Q: What surface of the target does this binder cover?

A: The target is a bacterial HEAT repeat domain-containing protein, and the binder, an 82-residue minibinder, lies across a mostly helical face of it. That face offers nonpolar patches of methionine, leucine and valine, some acidic side chains, and a stretch rich in lysine and arginine. All the structures and binding effects here come from computation, not measurement.

Q: The target sequence is: MAREKRESWKEIDRKRDRGRSARNRKDRRSKLERVLEDPRMKERYLREAEKLFMGAKGRPQHSKDLMAIHESYGRAKFLSAVRHYVDTYGMPDDWGALLLLLDIKNDSELVCKAIEALCELAEGKGTVERKGLKSKLRVLSLTARDPEIRETADIRLTELS

The starting binder is: GDEELELLEDLIAGALWDIFQRAFIRTWRRIAARLDRLAGGEGADSDEFQRFLYGIYKRIYEAFDRLYRRAALRAFEELEAQ

Computed backbone of the complex, before any changes:
């Protein structure tokens, strides 16, 4: 009886302290995590995340590097974020990221690769996405300073039409 | 003619993409800054926290993508009715 109370009391105290610390960390995230508390939404969400995390592109660092492209768009670090991503993982599979790459001014090889990747993905896209891509290619074909970009855009725009 | 209609729809889809993408980027920047503050310290770089961040990112991205798609389709319908 005394032995059992002694061990149980110490164990209870440790569990409460650990639970409090875990609860404090959970509380800092709790507002956002409450949105994800629904088991059905959480399960769906995790399945989508698992698909994105397969292979090198399935690692948490990949997600951080992809988000960095979006976060840096229109800022000085954009080109370096894109080059880091491409050097590490190859071209993005993400439609949105690829479309942002078309705004790059000083890397014609990268822009042309993005055009090609977008056109490959376009077969699986709906009308809105295809029209948005056509618009971007039309602008590039008319206004890009690099003739290789203008030519690639023009050829691919014709093929999408 | 039909070629002019297609050009207008393409231009509108491109413009709406730019609007909704920039709105998404601004929104995510604000949320990411708040999440970074809430996470604080070394816990912010854990694999679990990064998966949670990416999850929130995807939900917001998909909401803006749905709005973009809906706005574009409505605009196309209006143009085609003329």
């Amino acid at each position: 009886m005394a032995r059992e109370k002694r061990e149980s009391w110490k164990e209870i105290d440790r569990k409460r302290d650990r639970g409090r610390s875990a609860r404090n960390r959970k509380d800092r995230r709790s507002k956002l995590e409450r949105v994800l508390e629904d088991p059905r939404m959480k399960e769906r969400y995790l399945r989508e995340a698992e698909k994105l995390f397969m292979g090198a592109k399935g690692r948490p660092q990949h997600s951080k590097d992809l988000m960095a492209i979006h976060e840096s768009y229109g800022r000085a670090k954009f080109l370096s974020a894109v080059r880091h991503y491409v050097d590490t993982y190859g071209m993005p599979d993400d439609w949105g990221a690829l479309l942002l790459l078309l705004d790059i001014k000083n890397d014609s090889e990268l822009v042309c690769k993005a055009i090609e990747a977008l056109c490959e993905l376009a077969e699986g896209k709906g009308t809105v996405e295809r029209k948005g891509l056509k618009s971007k290619l039309r602008v590039l074909s008319l206004t890009a300073r690099d003739p290789e970009i203008r030519e690639t855009a023009d050829i691919r725009l014709t093929e999408l039409s | 003619g039909d070629e002019e209609l297609e050009l207008l729809e393409d231009l509108i889809a491109g413009a709406l993409w730019d609007i909704f993408q920039r709105a998404f980027i601004r929104t995510w920047r604000r949320i990411a800054a708040r999440l970074d503050r809430l996470a604080g310290g070394e816990g912010a770089d854990s694999d679990e926290f990064q998966r949670f961040l990416y999850g929130i990112y995807k939900r917001i991205y998909e909401a803006f993508d749905r709005l973009y798609r809906r706005a574009a389709l409505r605009a196309f319908e209006e143009l085609e009715a003329q």

How are the variants compared?

A: Each makes one substitution in the reference, meaning the best design so far, and is judged against it.

Q: If we introduce Tyr61Gln in the binder's third helix, should we expect an improvement?

A: Yes, an improvement is expected. Tyr61 rests against target His70 and hydrogen-bonds to the backbone of target Gly96, whereas glutamine bonds to target Asp94. The pose shifts, giving binder Lys58 a salt bridge to Asp94 and bringing binder Leu53 against target Met67, so the gain may owe much to this resettling. The variant becomes the reference.

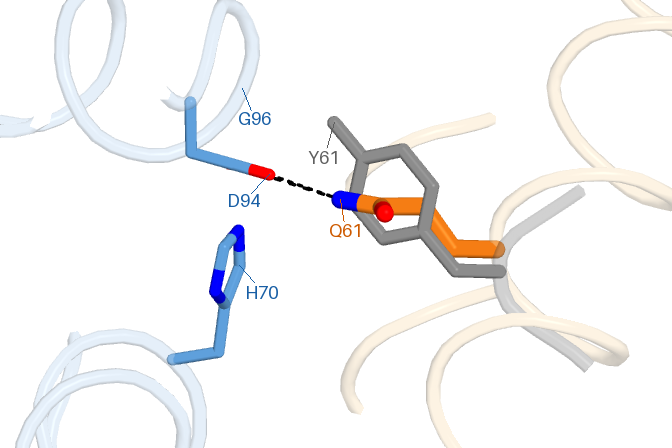
Tyr61Gln, with the old side chain gray, the new one orange, and target His70, Asp94 and Gly96 blue. These views use one predicted model apiece and draw its polar contacts as dashes; the discussion ignores those that don't recur across predictions.

Q: With Leu11Asn in the first helix, is binding tightened or loosened?

A: Loosened, by the look of the prediction. Leucine only grazes target Ser135, and asparagine grazes both that residue and target Arg138. The contacts explain little, but asparagine's poorer fit to a helix may be the cost.

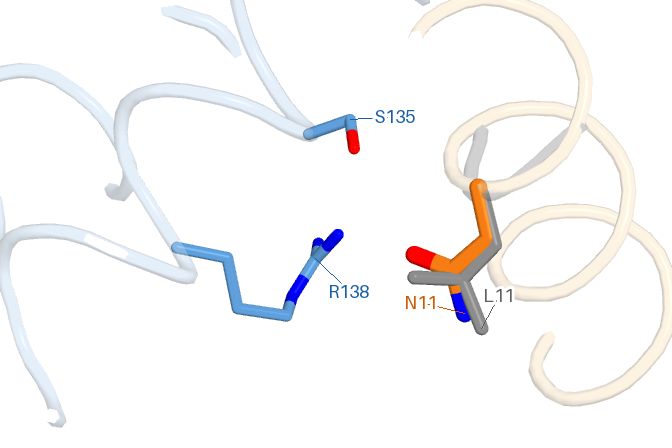
Leu11Asn beside target Ser135 and Arg138.

Q: Does Tyr54Arg, in the third helix, make the binder stickier?

A: No, it is predicted to be far less sticky. Tyrosine lies against target Ser63 and Met67, while the arginine variant has no reliable pose. A flexible, charged side chain is probably a poor replacement for a ring against methionine.

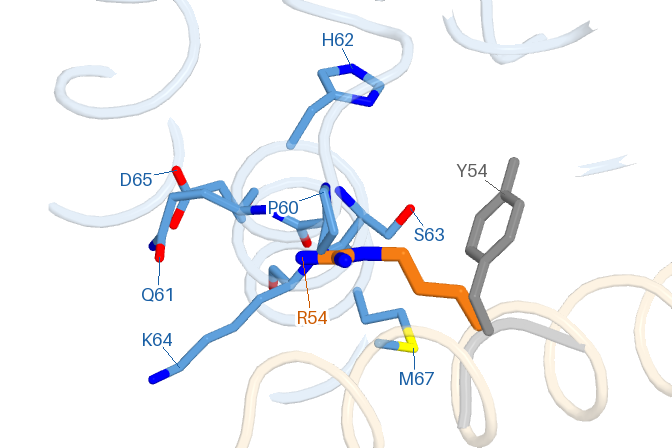
Tyr54Arg laid onto the earlier pose, near target Ser63, Lys64 and Met67.

Q: Following Ile25Val in the first helix, how does the binder compare with the reference?

A: It is predicted to bind far worse. Valine keeps isoleucine's contact with target Tyr73 and adds target His70, but binder Trp17 and Arg69 lose their packing against target Gly96 and Glu129, respectively. The shorter side chain may alter how the whole binder sits.

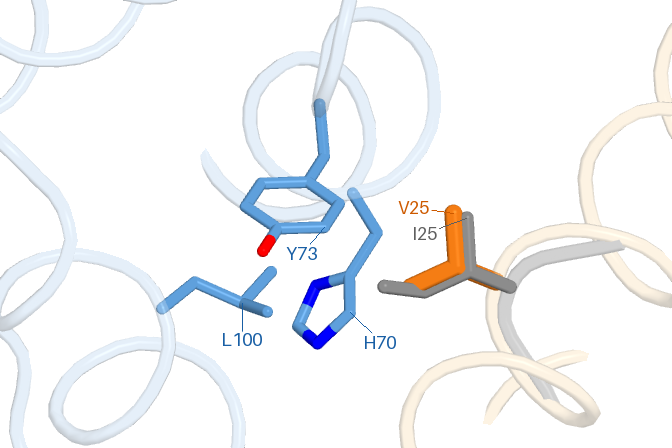
Ile25Val in the new pose, with target His70, Tyr73 and Leu100.

Q: Should we expect Tyr57Phe, in the third helix, to improve the binder?

A: Yes, expect an improvement. The ring stays against target Met67 and His70, although His70 loses its hydrogen bonds to the tyrosine hydroxyl and to binder Gln21. Binder Ile25 now reaches target Leu100, suggesting that nonpolar fit matters more here than those bonds. Phe57 joins Gln61 in the reference.

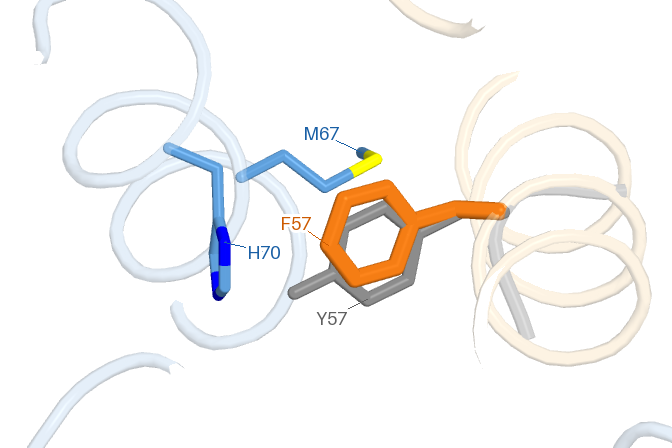
Tyr57Phe in the new pose, with target Met67 and His70.

Q: Does Ala13Asn, in the first helix, tighten or loosen binding?

A: It loosens it greatly, according to the prediction. Alanine tucks against target Lys131, and with asparagine the binder cannot be placed with confidence. There is probably too little room for the larger, polar group.

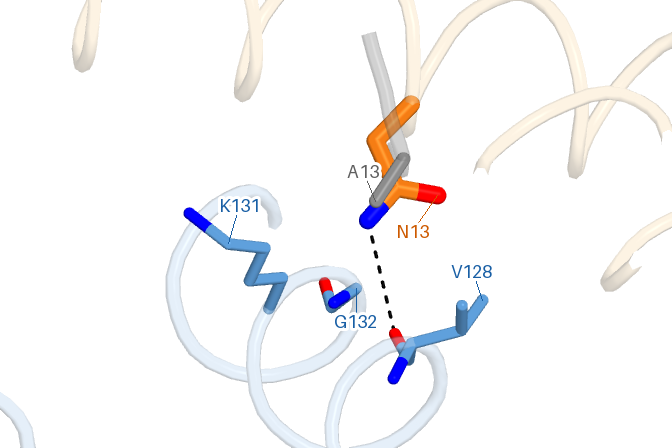
Ala13Asn among target Val128, Lys131 and Gly132.

Q: Is the binder stickier with Gly55Arg in the third helix?

A: No, it is modelled as less sticky. Neither residue makes a lasting contact with the target. Elsewhere, binder Trp17 trades target Gly96 for Lys136, and binder Gln61 loses its hydrogen bond to target Asp94, so the harm appears indirect.

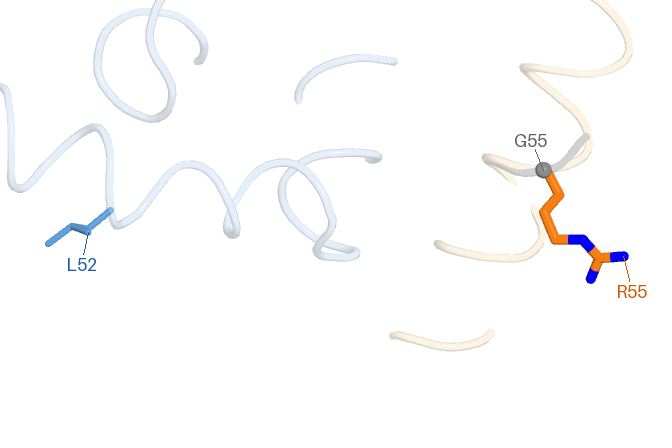
Gly55Arg with target Leu52.

Q: How does Gln50Tyr, also in the third helix, compare with the reference?

A: Its computed binding is far worse. Glutamine just brushes target Pro60, Lys64 and Met67, yet tyrosine leaves no dependable pose. A bulky, rigid ring may not fit so near that target helix.

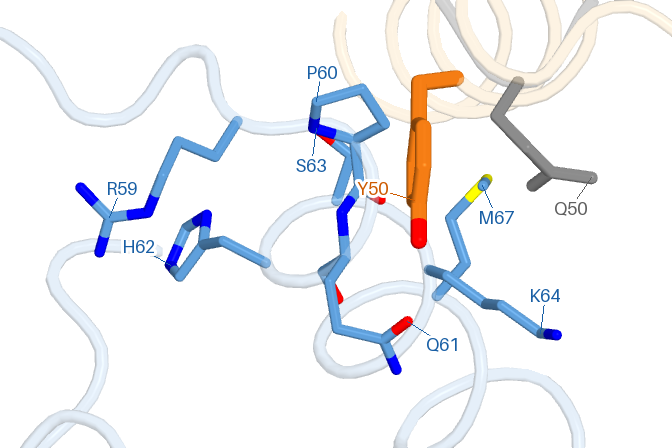
Gln50Tyr laid onto the earlier pose, near target Pro60, Lys64 and Met67.

Q: If we introduce Arg29Gln in the first helix, should the binder improve?

A: No, expect a large decline. Arginine hydrogen-bonds to the backbone of target Glu71 and Tyr73 and lies against target Arg75, despite their like charges. Glutamine keeps only the Glu71 bond, and binder Gln61 also lets go of target Asp94. Arginine's reach and multiple hydrogen-bond donors seem to outweigh the repulsion.

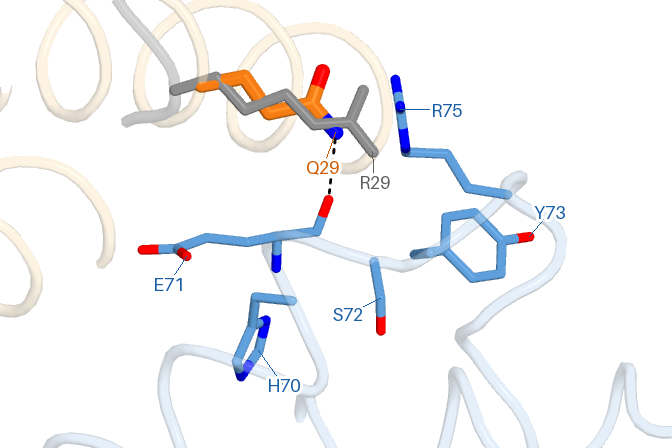
Arg29Gln with target Glu71, Tyr73 and Arg75.

Q: With Asp10Lys in the first helix, is the grip tighter or looser?

A: Much looser, as modelled. Aspartate forms salt bridges with target Lys131, Lys134 and Arg138, and the lysine variant finds no convincing pose. Placing a positive charge in this basic cluster probably turns attraction into repulsion.

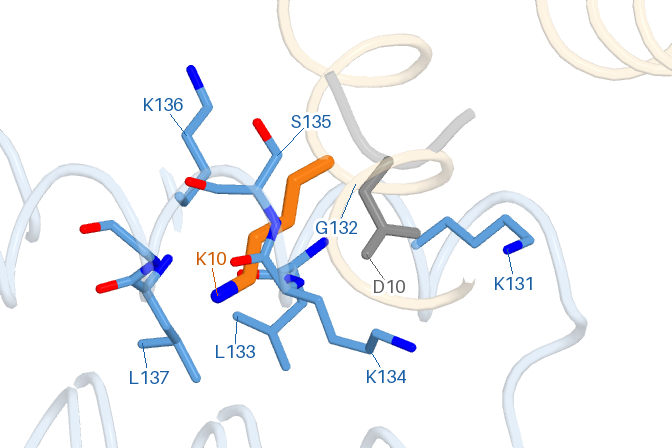
Asp10Lys laid onto the earlier pose, near target Lys131, Lys134 and Arg138.

Q: Does Tyr54Phe, in the third helix, make the binder stickier?

A: No, it is predicted to be about equally sticky. Phenylalanine keeps the contacts with target Ser63 and Met67 and adds Leu66. Taken with the arginine variant, this suggests that the ring matters and the hydroxyl is dispensable. The reference keeps Tyr54.

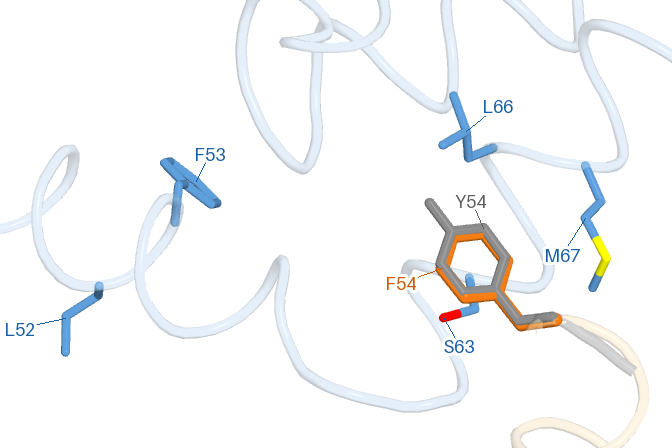
Tyr54Phe with target Ser63, Leu66 and Met67.

Q: Following Asp36Arg in the first helix, how does binding compare?

A: It is predicted to be better than the reference. Aspartate has no steady partner on the target, whereas arginine forms a salt bridge with target Glu71. Its length and positive charge plausibly suit this acidic site, which binder Trp28 and Arg29 also engage. Arg36 is carried forward.

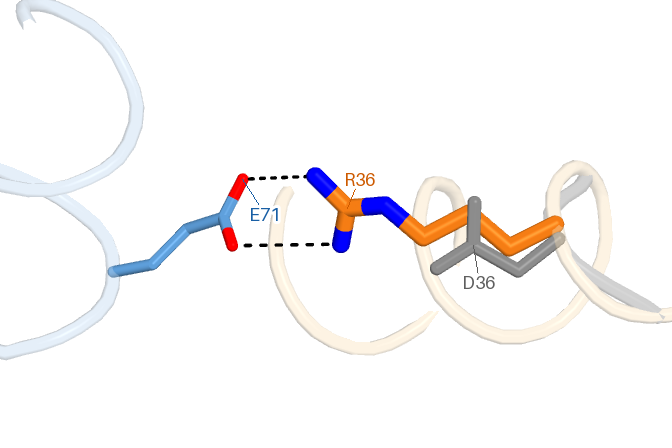
Asp36Arg with target Glu71.

Q: Should we expect an improvement from Asp47Gly in the third helix?

A: No, expect a steep decline. Aspartate sits against target Pro60, and with glycine the binder's placement becomes uncertain. Glycine removes the side chain and may also fray the start of this helix.

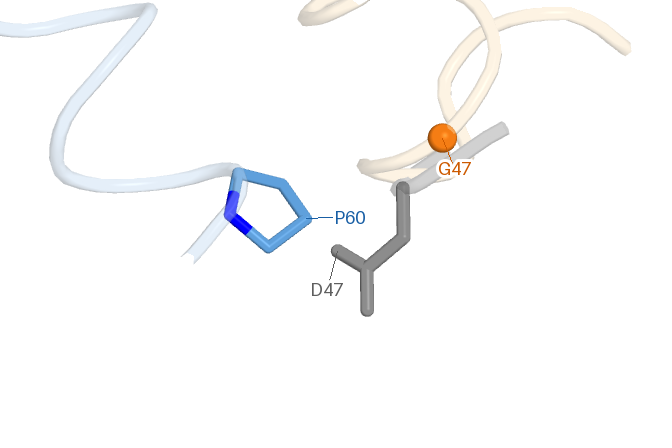
Asp47Gly laid onto the earlier pose, beside target Pro60.

Q: Is binding tightened or loosened by Arg34Leu in the first helix?

A: Seemingly neither, in the prediction. Neither side chain holds a contact with the target, which probably explains why losing the charge matters so little. Arg34 stays.

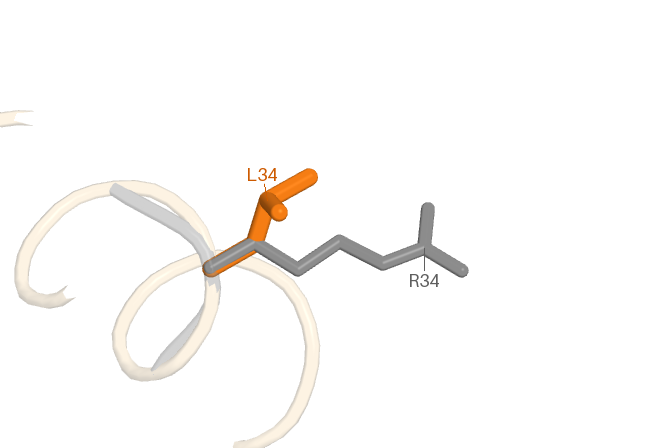
Arg34Leu in the new pose, with no target residue close enough to draw.

Q: Does Arg51Glu, in the third helix, make for a stickier binder?

A: No, its computed stickiness is about the same. Both residues touch target Pro60, and glutamate adds a salt bridge to target Arg59 and a hydrogen bond to target Ser63. These bonds may only repay the cost of shedding water from the polar groups. Arg51 remains.

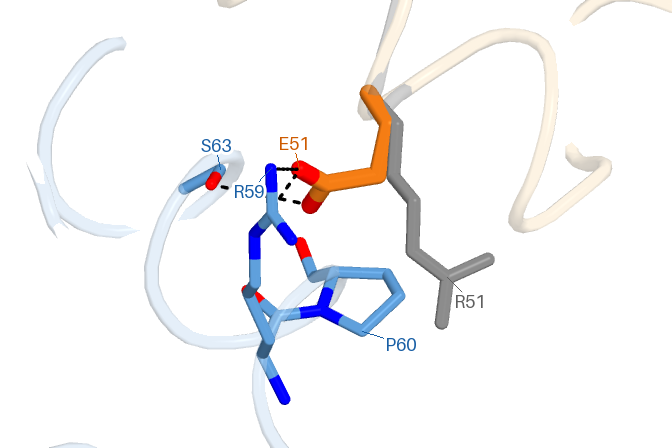
Arg51Glu in the new pose, with target Arg59, Pro60 and Ser63.

Q: With Arg70Glu in the third helix, how does the binder compare with the reference?

A: It is expected to bind comparably. This position has no consistent target contact before or after, so the target probably feels little of the charge reversal. The substitution is not kept.

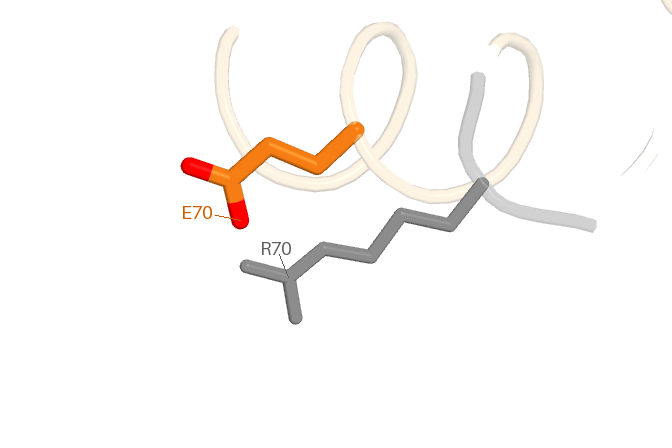
Arg70Glu, with no target residue near enough to show.

Q: If we introduce Phe76Asn in the third helix, should the binder improve?

A: No, expect a decline. Phenylalanine lies against target Lys131, which asparagine hardly reaches, and binder Trp17 also loses contact with target Trp95. The ring probably covers the hydrocarbon part of the lysine in a way a short amide cannot.

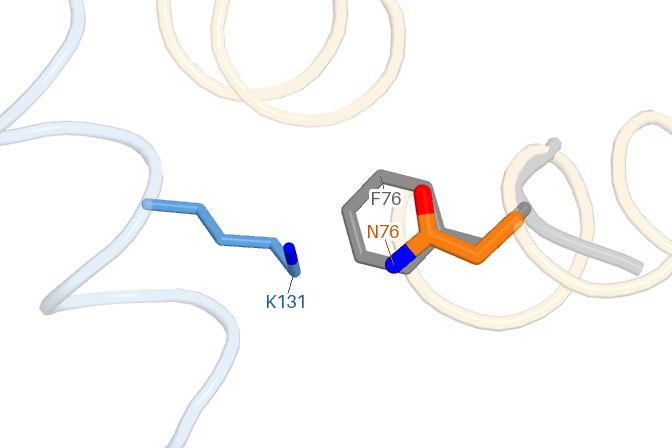
Phe76Asn in the new pose, with target Lys131.

Q: Which design comes out best overall?

A: The one carrying Tyr61Gln, Tyr57Phe and Asp36Arg. It is predicted to bind far better than the start, with a confidently modelled interface.

Its sequence is: GDEELELLEDLIAGALWDIFQRAFIRTWRRIAARLRRLAGGEGADSDEFQRFLYGIFKRIQEAFDRLYRRAALRAFEELEAQ

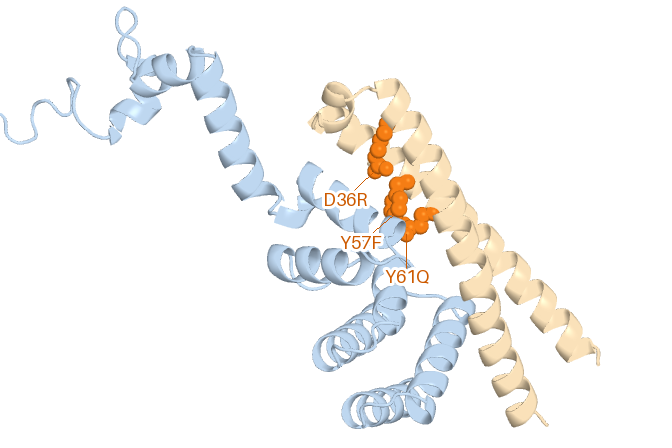
The final complex, with the target pale blue, the binder pale orange, and binder Arg36, Phe57 and Gln61 as orange spheres.

Q: What does this target want from a binder?

A: Around target Met67, His70 and Tyr73, the predictions favor nonpolar packing: an aromatic ring at binder position 54, phenylalanine over tyrosine at 57, and isoleucine over valine at 25. At the target's basic stretch, they favor an acidic residue at binder position 10, with a small side chain at 13 and a ring at 76 against target Lys131.

They also favor polar groups that reach particular partners: binder Gln61 for target Asp94, binder Arg29 for the backbone of target Glu71 and Tyr73, and binder Arg36 for the charge of Glu71. Binder Trp17 and Trp28 sit in the interface too, though no variant tests them.

On the binder, the predictions argue against positive charge at 10, 54 or 55, added bulk at 13 or 50, asparagine at 11 or 76, and glycine at 47. They show little preference between the residues tried at 34, 51 and 70, even where a new salt bridge forms.